Biochemist: The target is UPF0102 protein HYW15_00700 from the Parcubacteria group: MKTQKQVVGNIGEDLASMFLMKHGFKVIERNYRKKWGEIDIVAEKEGVLHFVEVKAISNPNFRPEDAMRAWKKQRLSRAIRTYLLDHKIPDETDFRIDIAAVFLDFLHKKARIRMLENVNL

The starting binder is this nanobody: QLQLVESGGGLVQAGGSMRLSCAASGSILNYKMGWHRQAPGKQRELVAAILIAETEYDDSVKGRFTISRDNTKNTVYLQMNSLKVEDTAVYYCARLTLLSSSDAAYWGQGTQVTVSS

Modelled complex:
Amino acid sequence: MKTQKQVVGNIGEDLASMFLMKHGFKVIERNYRKKWGEIDIVAEKEGVLHFVEVKAISNPNFRPEDAMRAWKKQRLSRAIRTYLLDHKIPDETDFRIDIAAVFLDFLHKKARIRMLENVNL
Amino acid sequence: QLQLVESGGGLVQAGGSMRLSCAASGSILNYKMGWHRQAPGKQRELVAAILIAETEYDDSVKGRFTISRDNTKNTVYLQMNSLKVEDTAVYYCARLTLLSSSDAAYWGQGTQVTVSS
């Protein structure tokens, strides 16, 4: 059984996944979860691995640049490290961290996606 | 080929502070970076490491040293406070391996830190 918040988050993630695929990404995995952290979407574009955090937003004034709080950044960092080790990704491999901000307008049944690419955490 | 150049070392009195810098010749974004030190007659040992937002410190420096990075300047910092004579060592910047902060793919040439009583 999923809560209302989970349903909204799932819609945002589905839309982000569709957006990524339309823009040349290959979605490798969704909802990689460990006790110590999680990754919403793992994707690849032009041979580069991308770890994508999805933020579903219903407040149009929300700034996507404010999406990551310090301890959430730490959870993502731990999950990425685990992913790289689990999949034996070479240490020299470049990867990107992206934020997919999904602005949901339930009144007009519209969504707008803004990508913050290769963020500096 | 990544090159790492440390700076900021020197002589400081016990109880003092010092900030080390490590300039990288290329991007350090999303790589594990860190500092090791080697005191005379001792093995090189981890001081601090940083990967994305996750940090790691040797117990002997916790609460006194802070690792940070400015990815736009490709620079890693080590802020050293409450310095002790036993902190005297050559400090090396490194790009560390993912599996172990004791191993590095690239080492700097080192900067001397001398703490006098």

Structural biologist: Every structure and effect here comes from computational modelling of the interface, not from measurement.

Biochemist: With each chain numbered sequentially, what does the first step do, Ile52Val in the binder's CDR2 with Leu98Glu in CDR3?

Structural biologist: It scores far below the starting design, and the binder can no longer be placed reliably. Ile52 nestles among target Ser77, Ile80, Phe95, Ile97 and Leu121, while Leu98 lies against target Leu84 and Asp91. Valine may underfill that largely hydrophobic patch, and glutamate may repel Asp91.

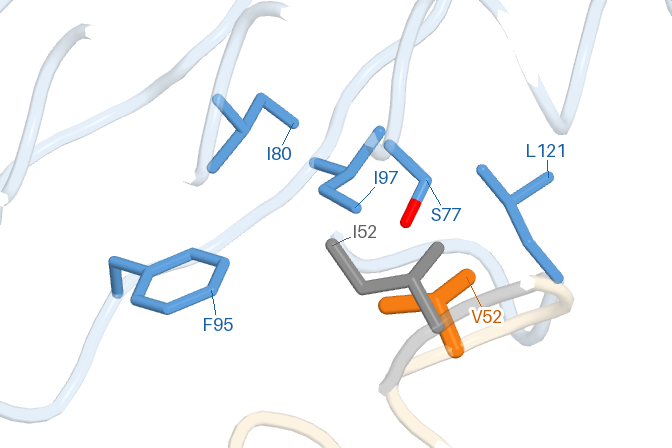
Ile52Val overlaid on the earlier pose, old side chain gray and new orange, with target Ser77, Ile80, Phe95, Ile97 and Leu121 in blue. Only one of the repeated predictions is pictured each time, with dashes for its possible hydrogen bonds; some don't hold up in repeat predictions, and the text doesn't count them.

Biochemist: What about Ile52Phe with Glu54Leu, both in CDR2?

Structural biologist: The pair is predicted to destabilize the complex severely, leaving no dependable pose. Phenylalanine may be too bulky for the space Ile52 fills, and leucine cannot keep Glu54's salt bridge to target Arg81. Either could be responsible.

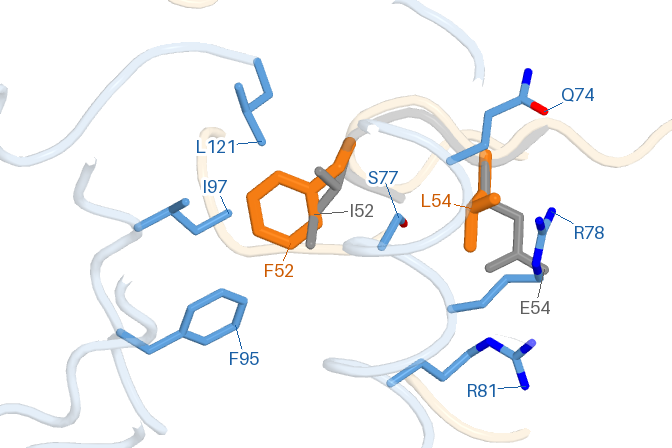
Ile52Phe and Glu54Leu overlaid on the earlier pose, near target Arg81, Phe95 and Ile97.

Biochemist: And Ala53Glu in CDR2 with Tyr106Phe in CDR3?

Structural biologist: These are expected to reduce affinity sharply, and the binder's position becomes uncertain. Ala53 sits against Lys73 and Gln74 on a target helix, where glutamate may not fit despite the nearby positive charge. Tyr106 has no consistent target contact, though its mutation could still matter.

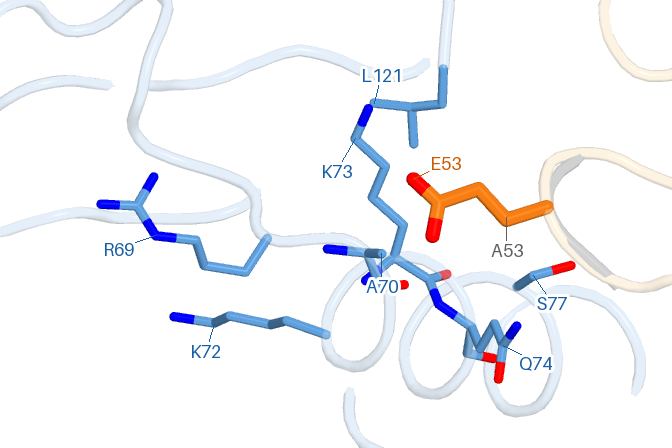
Ala53Glu superposed on the earlier pose, beside target Lys73, Gln74 and Ser77.

Biochemist: How does Asn30Ile in CDR1 fare alone?

Structural biologist: It is predicted to weaken binding greatly, with no convincing arrangement of the complex. Asn30 touches target Phe95 and hydrogen-bonds to its backbone. Isoleucine's side chain cannot make that bond, which suggests the amide is an anchor.

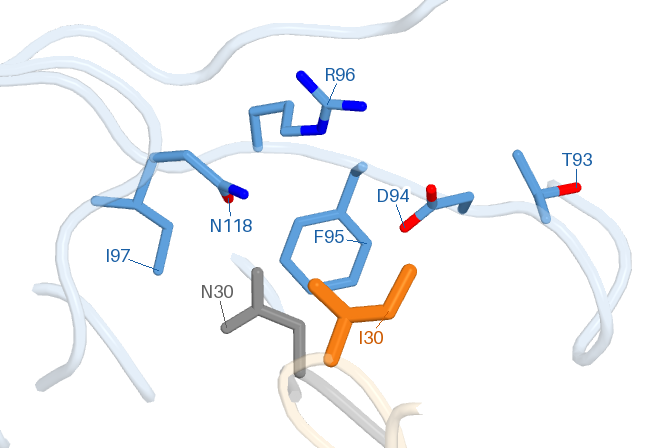
Asn30Ile overlaid on the earlier pose, near target Asp94, Phe95 and Arg96.

Biochemist: What happens with Glu54His and Tyr106His?

Structural biologist: The variant scores far below the incumbent, still the starting design, and lacks a reliable pose. Histidine removes the negative charge that pairs with target Arg81. That seems the likelier cause, since binder residue 106 makes no lasting contact, but this step cannot separate the two.

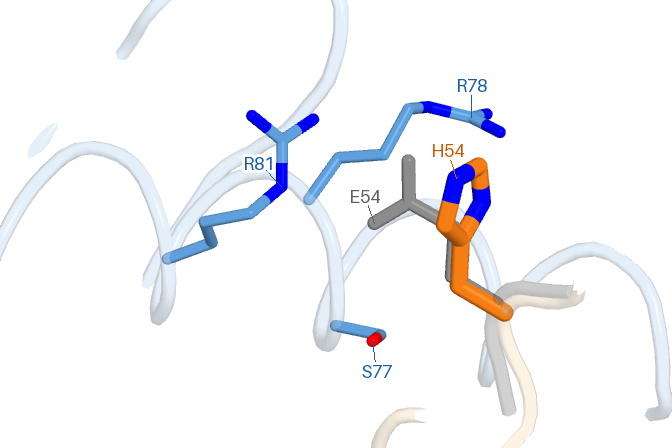
Glu54His superposed on the earlier pose, with target Ser77, Arg78 and Arg81.

Biochemist: Suppose Leu29Ser in CDR1 accompanies Ile52Phe?

Structural biologist: Together they are expected to reduce affinity greatly, and the pose is unresolved. Leu29 rests on target Asn120, and serine offers less surface there. Both variants carrying Phe52 fare badly, consistent with crowding, although neither isolates it.

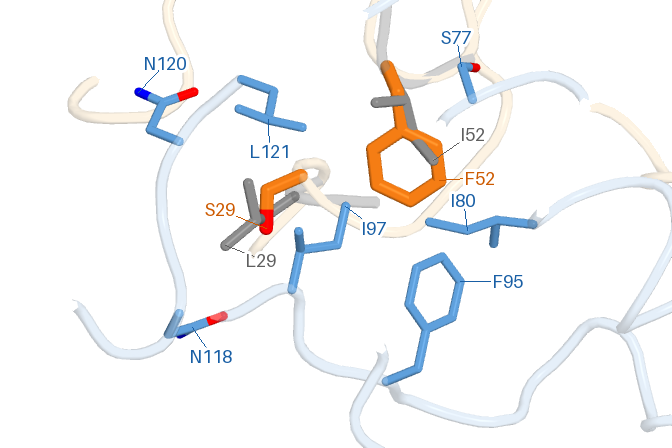
Ile52Phe and Leu29Ser overlaid on the earlier pose, near target Phe95, Ile97 and Asn120.

Biochemist: What do Leu98Ile and Leu99Tyr do in CDR3?

Structural biologist: They are predicted to strengthen binding, and this becomes the incumbent. Leu99 touches only target Leu85, whereas tyrosine reaches Leu84, Leu85, Ile89 and Asp91 and hydrogen-bonds to the backbones of Leu84 and Ile89. A ring with a polar tip seems well suited to this helix end and loop, though the credit belongs to the pair. Ile98 keeps the contact with target Leu84 and the backbone hydrogen bond to Asp91. Binder Thr97 gains contact with that aspartate, while binder Tyr31 loses its bond to the target's Glu92 backbone.

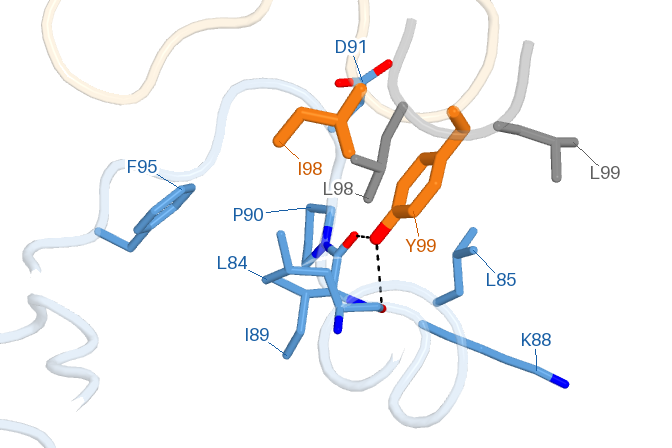
Leu98Ile and Leu99Tyr with target Leu84, Leu85, Ile89 and Asp91.

Biochemist: On that background, what does Ala53Pro do?

Structural biologist: It is predicted to destabilize the complex greatly, and no trustworthy pose emerges. In the incumbent, Ala53's backbone hydrogen-bonds to target Ser77. Proline lacks an amide hydrogen and restricts the backbone, so it could break that bond or distort CDR2.

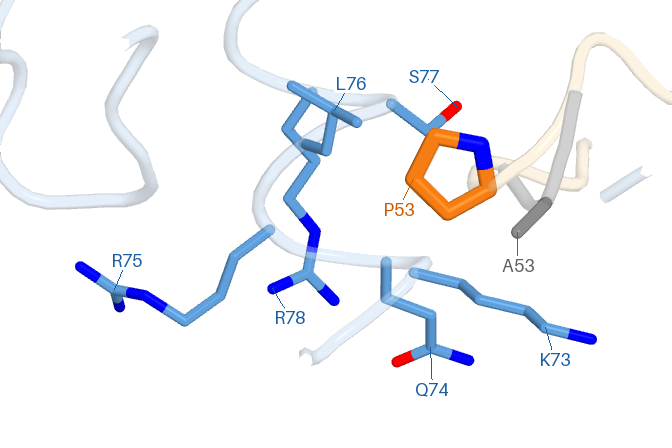
Ala53Pro superposed on the earlier pose, beside target Lys73, Gln74 and Ser77.

Biochemist: And Leu51Pro in CDR2 with Tyr99Ser?

Structural biologist: That scores far below the incumbent, with the binder's placement in doubt. Leu51 leans on target Arg81 and bonds through its backbone to Ser77, an arrangement proline may disturb. Serine is probably too short to replace Tyr99's packing and hydrogen bonds.

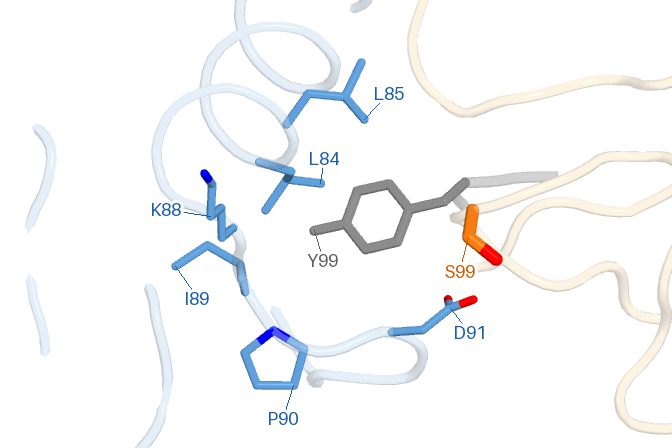
Tyr99Ser overlaid on the earlier pose, near target Leu84, Leu85 and Ile89.

Biochemist: How about Glu54Arg with Ile98Tyr?

Structural biologist: This step is predicted to weaken binding severely and gives no dependable structure. Arginine puts a positive charge where Glu54 pairs with target Arg81, inviting repulsion. Tyrosine may also be too large for Ile98's place against target Leu84.

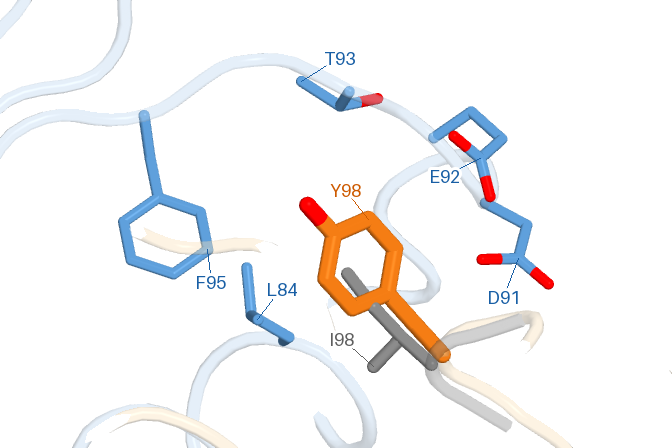
Ile98Tyr superposed on the earlier pose, with target Leu84, Asp91 and Phe95.

Biochemist: What comes of Leu96Phe and Tyr99Phe in CDR3?

Structural biologist: They are expected to reduce affinity sharply, and the pose is uncertain. Leu96 only grazes target Glu92, but a ring there might reshape the loop. Phe99 lacks the hydroxyl that presumably bonds to the backbones of target Leu84 and Ile89, another plausible cause.

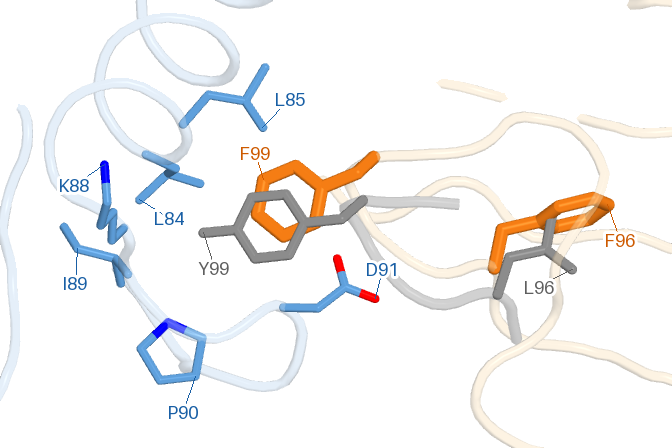
Tyr99Phe and Leu96Phe with target Leu84, Leu85, Ile89 and Asp91.

Biochemist: And Thr97Ser, in the same loop?

Structural biologist: It scores above the incumbent and is carried forward. Serine keeps the hydrogen bond to target Asp91 while giving up threonine's packing there. Binder Ile98 now touches target Leu85 and Tyr99 reaches target Lys88, although binder Arg95 loses a salt bridge to target Glu92. Dropping the methyl may let CDR3 settle more comfortably.

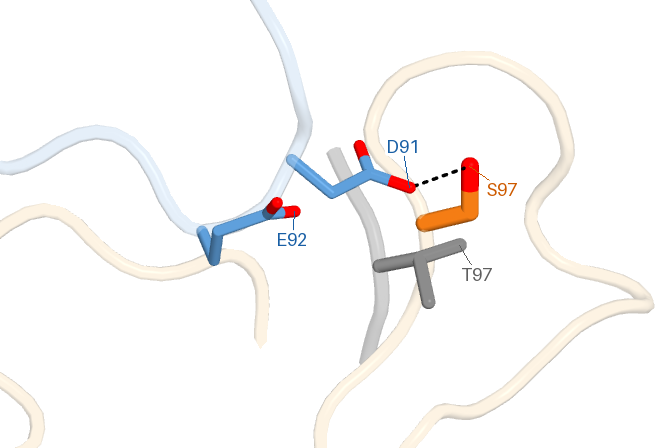
Thr97Ser beside target Asp91 and Glu92.

Biochemist: What does Glu54Asn do by itself?

Structural biologist: It is predicted to destabilize the complex severely, leaving the binding mode unclear. The incumbent's Glu54 forms salt bridges with target Arg78 and Arg81. Asparagine is polar but neutral, so this single mutation points to a need for negative charge.

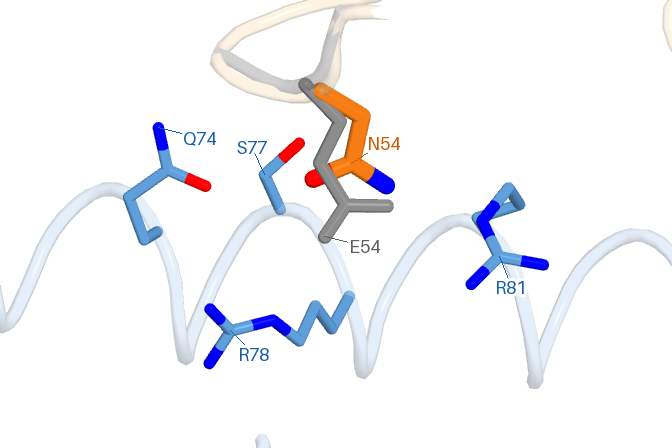
Glu54Asn overlaid on the earlier pose, near target Ser77, Arg78 and Arg81.

Biochemist: And next door, Ala53Gly?

Structural biologist: That scores far below the incumbent. Alanine touches target Lys73 and makes backbone hydrogen bonds to Gln74 and Ser77, whereas glycine merely brushes Ser77. Binder Leu51 also loses its bond to Ser77, and Ile52 and Ile98 lose contact with target Ile97 and Leu85, respectively. Glycine's flexibility may loosen the loop.

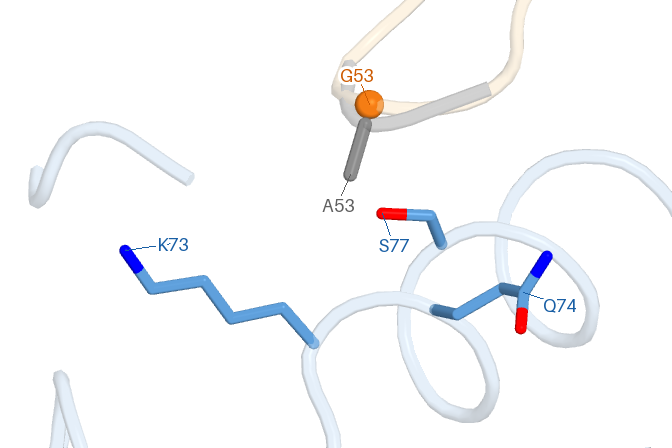
Ala53Gly with target Lys73, Gln74 and Ser77.

Biochemist: What about Asn30Gly with Ile98Thr?

Structural biologist: The pair is predicted to weaken binding greatly, without a credible pose. Glycine removes the side chain that bonds to target Phe95's backbone, and threonine offers less hydrophobic surface to target Leu84 and Leu85. Both losses may contribute.

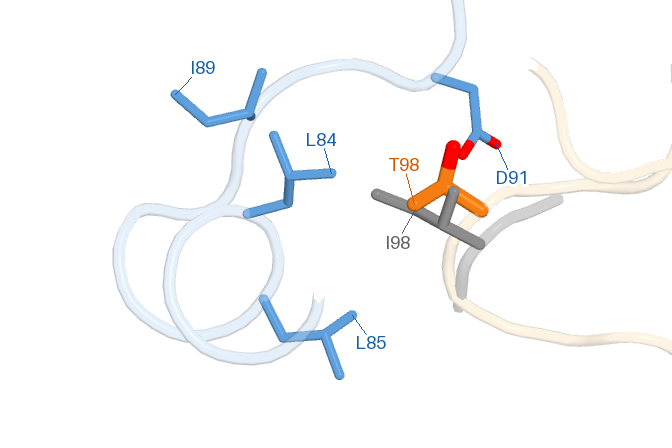
Ile98Thr superposed on the earlier pose, beside target Leu84, Leu85 and Asp91.

Biochemist: How do Tyr31Arg in CDR1 and Glu54Asp fare?

Structural biologist: They are expected to enhance affinity, and both join the incumbent. Tyr31 only skims target Asp91 and Glu92, while arginine hydrogen-bonds to Glu92's backbone and suits that acidic loop. Asp54 keeps the salt bridge to target Arg78 and touches Gln74, but gives up the bridge to Arg81.

Elsewhere, binder Arg95 regains its bridge to target Glu92, and Ile98 trades its packing on target Leu84 and Leu85 for a backbone bond to Arg81. Binder Leu51 loses its bond to target Ser77, and binder Lys32 comes near the like-charged Arg81. With so much shifting, neither mutation alone can take the credit.

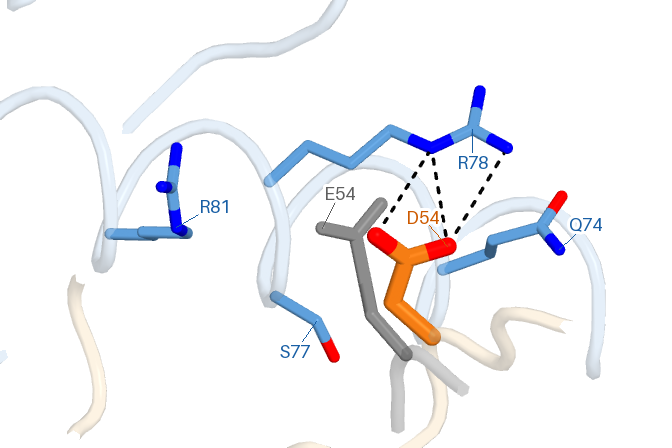
Glu54Asp with target Gln74, Ser77, Arg78 and Arg81.

Biochemist: What does Leu29Ser do on its own?

Structural biologist: It scores below the incumbent. Serine hydrogen-bonds to target Asn120 in place of leucine's packing. Among other shifts, binder Ile98 regains contact with target Leu84, but Ile98 and Tyr99 lose backbone bonds to target Arg81. The new bond apparently does not repay the losses.

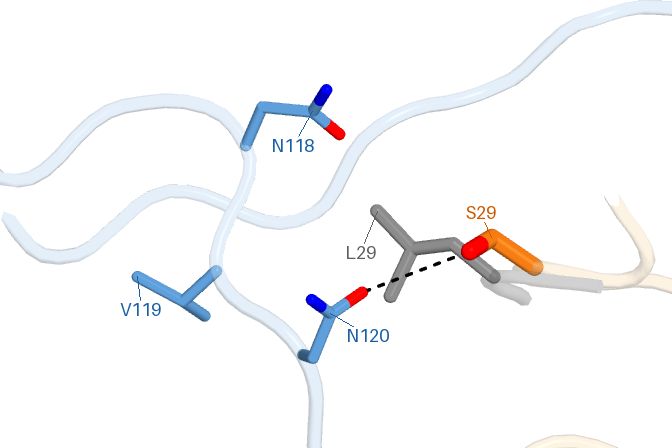
Leu29Ser near target Asn118, Val119 and Asn120.

Biochemist: And Ala53Asp?

Structural biologist: This mutation is predicted to weaken binding. Aspartate still touches target Lys73 but forms no salt bridge, and alanine's backbone bond to Ser77 is gone. Binder Leu51 recovers its own bond to Ser77, while Ile52 loses contact with target Ile80, suggesting that the larger side chain nudges CDR2 aside.

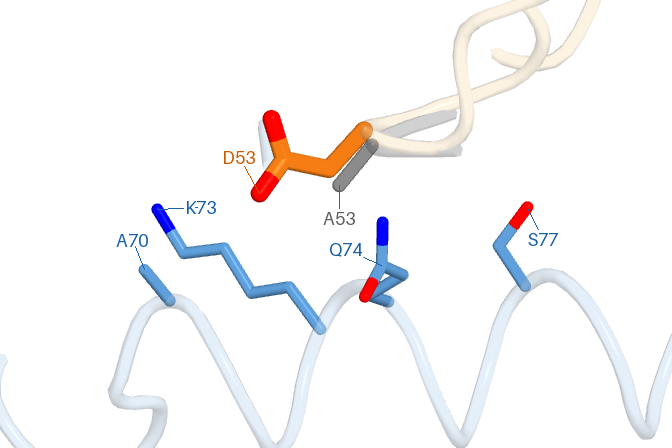
Ala53Asp beside target Ala70, Lys73, Gln74 and Ser77.

Biochemist: Which design is best overall?

Structural biologist: The one carrying Tyr31Arg, Glu54Asp, Thr97Ser, Leu98Ile and Leu99Tyr. It scores far above the start, with a confidently predicted interface. Its sequence is: QLQLVESGGGLVQAGGSMRLSCAASGSILNRKMGWHRQAPGKQRELVAAILIADTEYDDSVKGRFTISRDNTKNTVYLQMNSLKVEDTAVYYCARLSIYSSSDAAYWGQGTQVTVSS

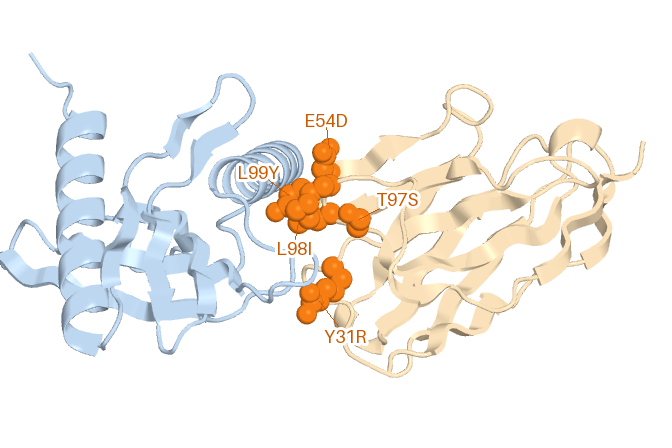
The final complex, with the target pale blue, the binder pale orange and side chains that differ from the start as orange spheres.

Biochemist: So what does this target want from a binder?

Structural biologist: In CDR2, the predictions favor isoleucine at 52 for the hydrophobic patch, alanine at 53 against the helix, and an acid at 54 facing target Arg78. In CDR1, they favor leucine at 29 for packing and asparagine at 30 for bonding to the target backbone, with arginine at 31 supported only alongside Asp54. In CDR3, they favor serine at 97 beside target Asp91, and an aliphatic residue at 98 paired with tyrosine at 99, which both packs and hydrogen-bonds.

They argue against removing the negative charge at binder position 54, giving up Asn30, or putting glycine, proline or an acid at 53. Resizing Ile52 and stripping Tyr99 of its ring or hydroxyl also look unfavorable, though that evidence comes only from paired mutations.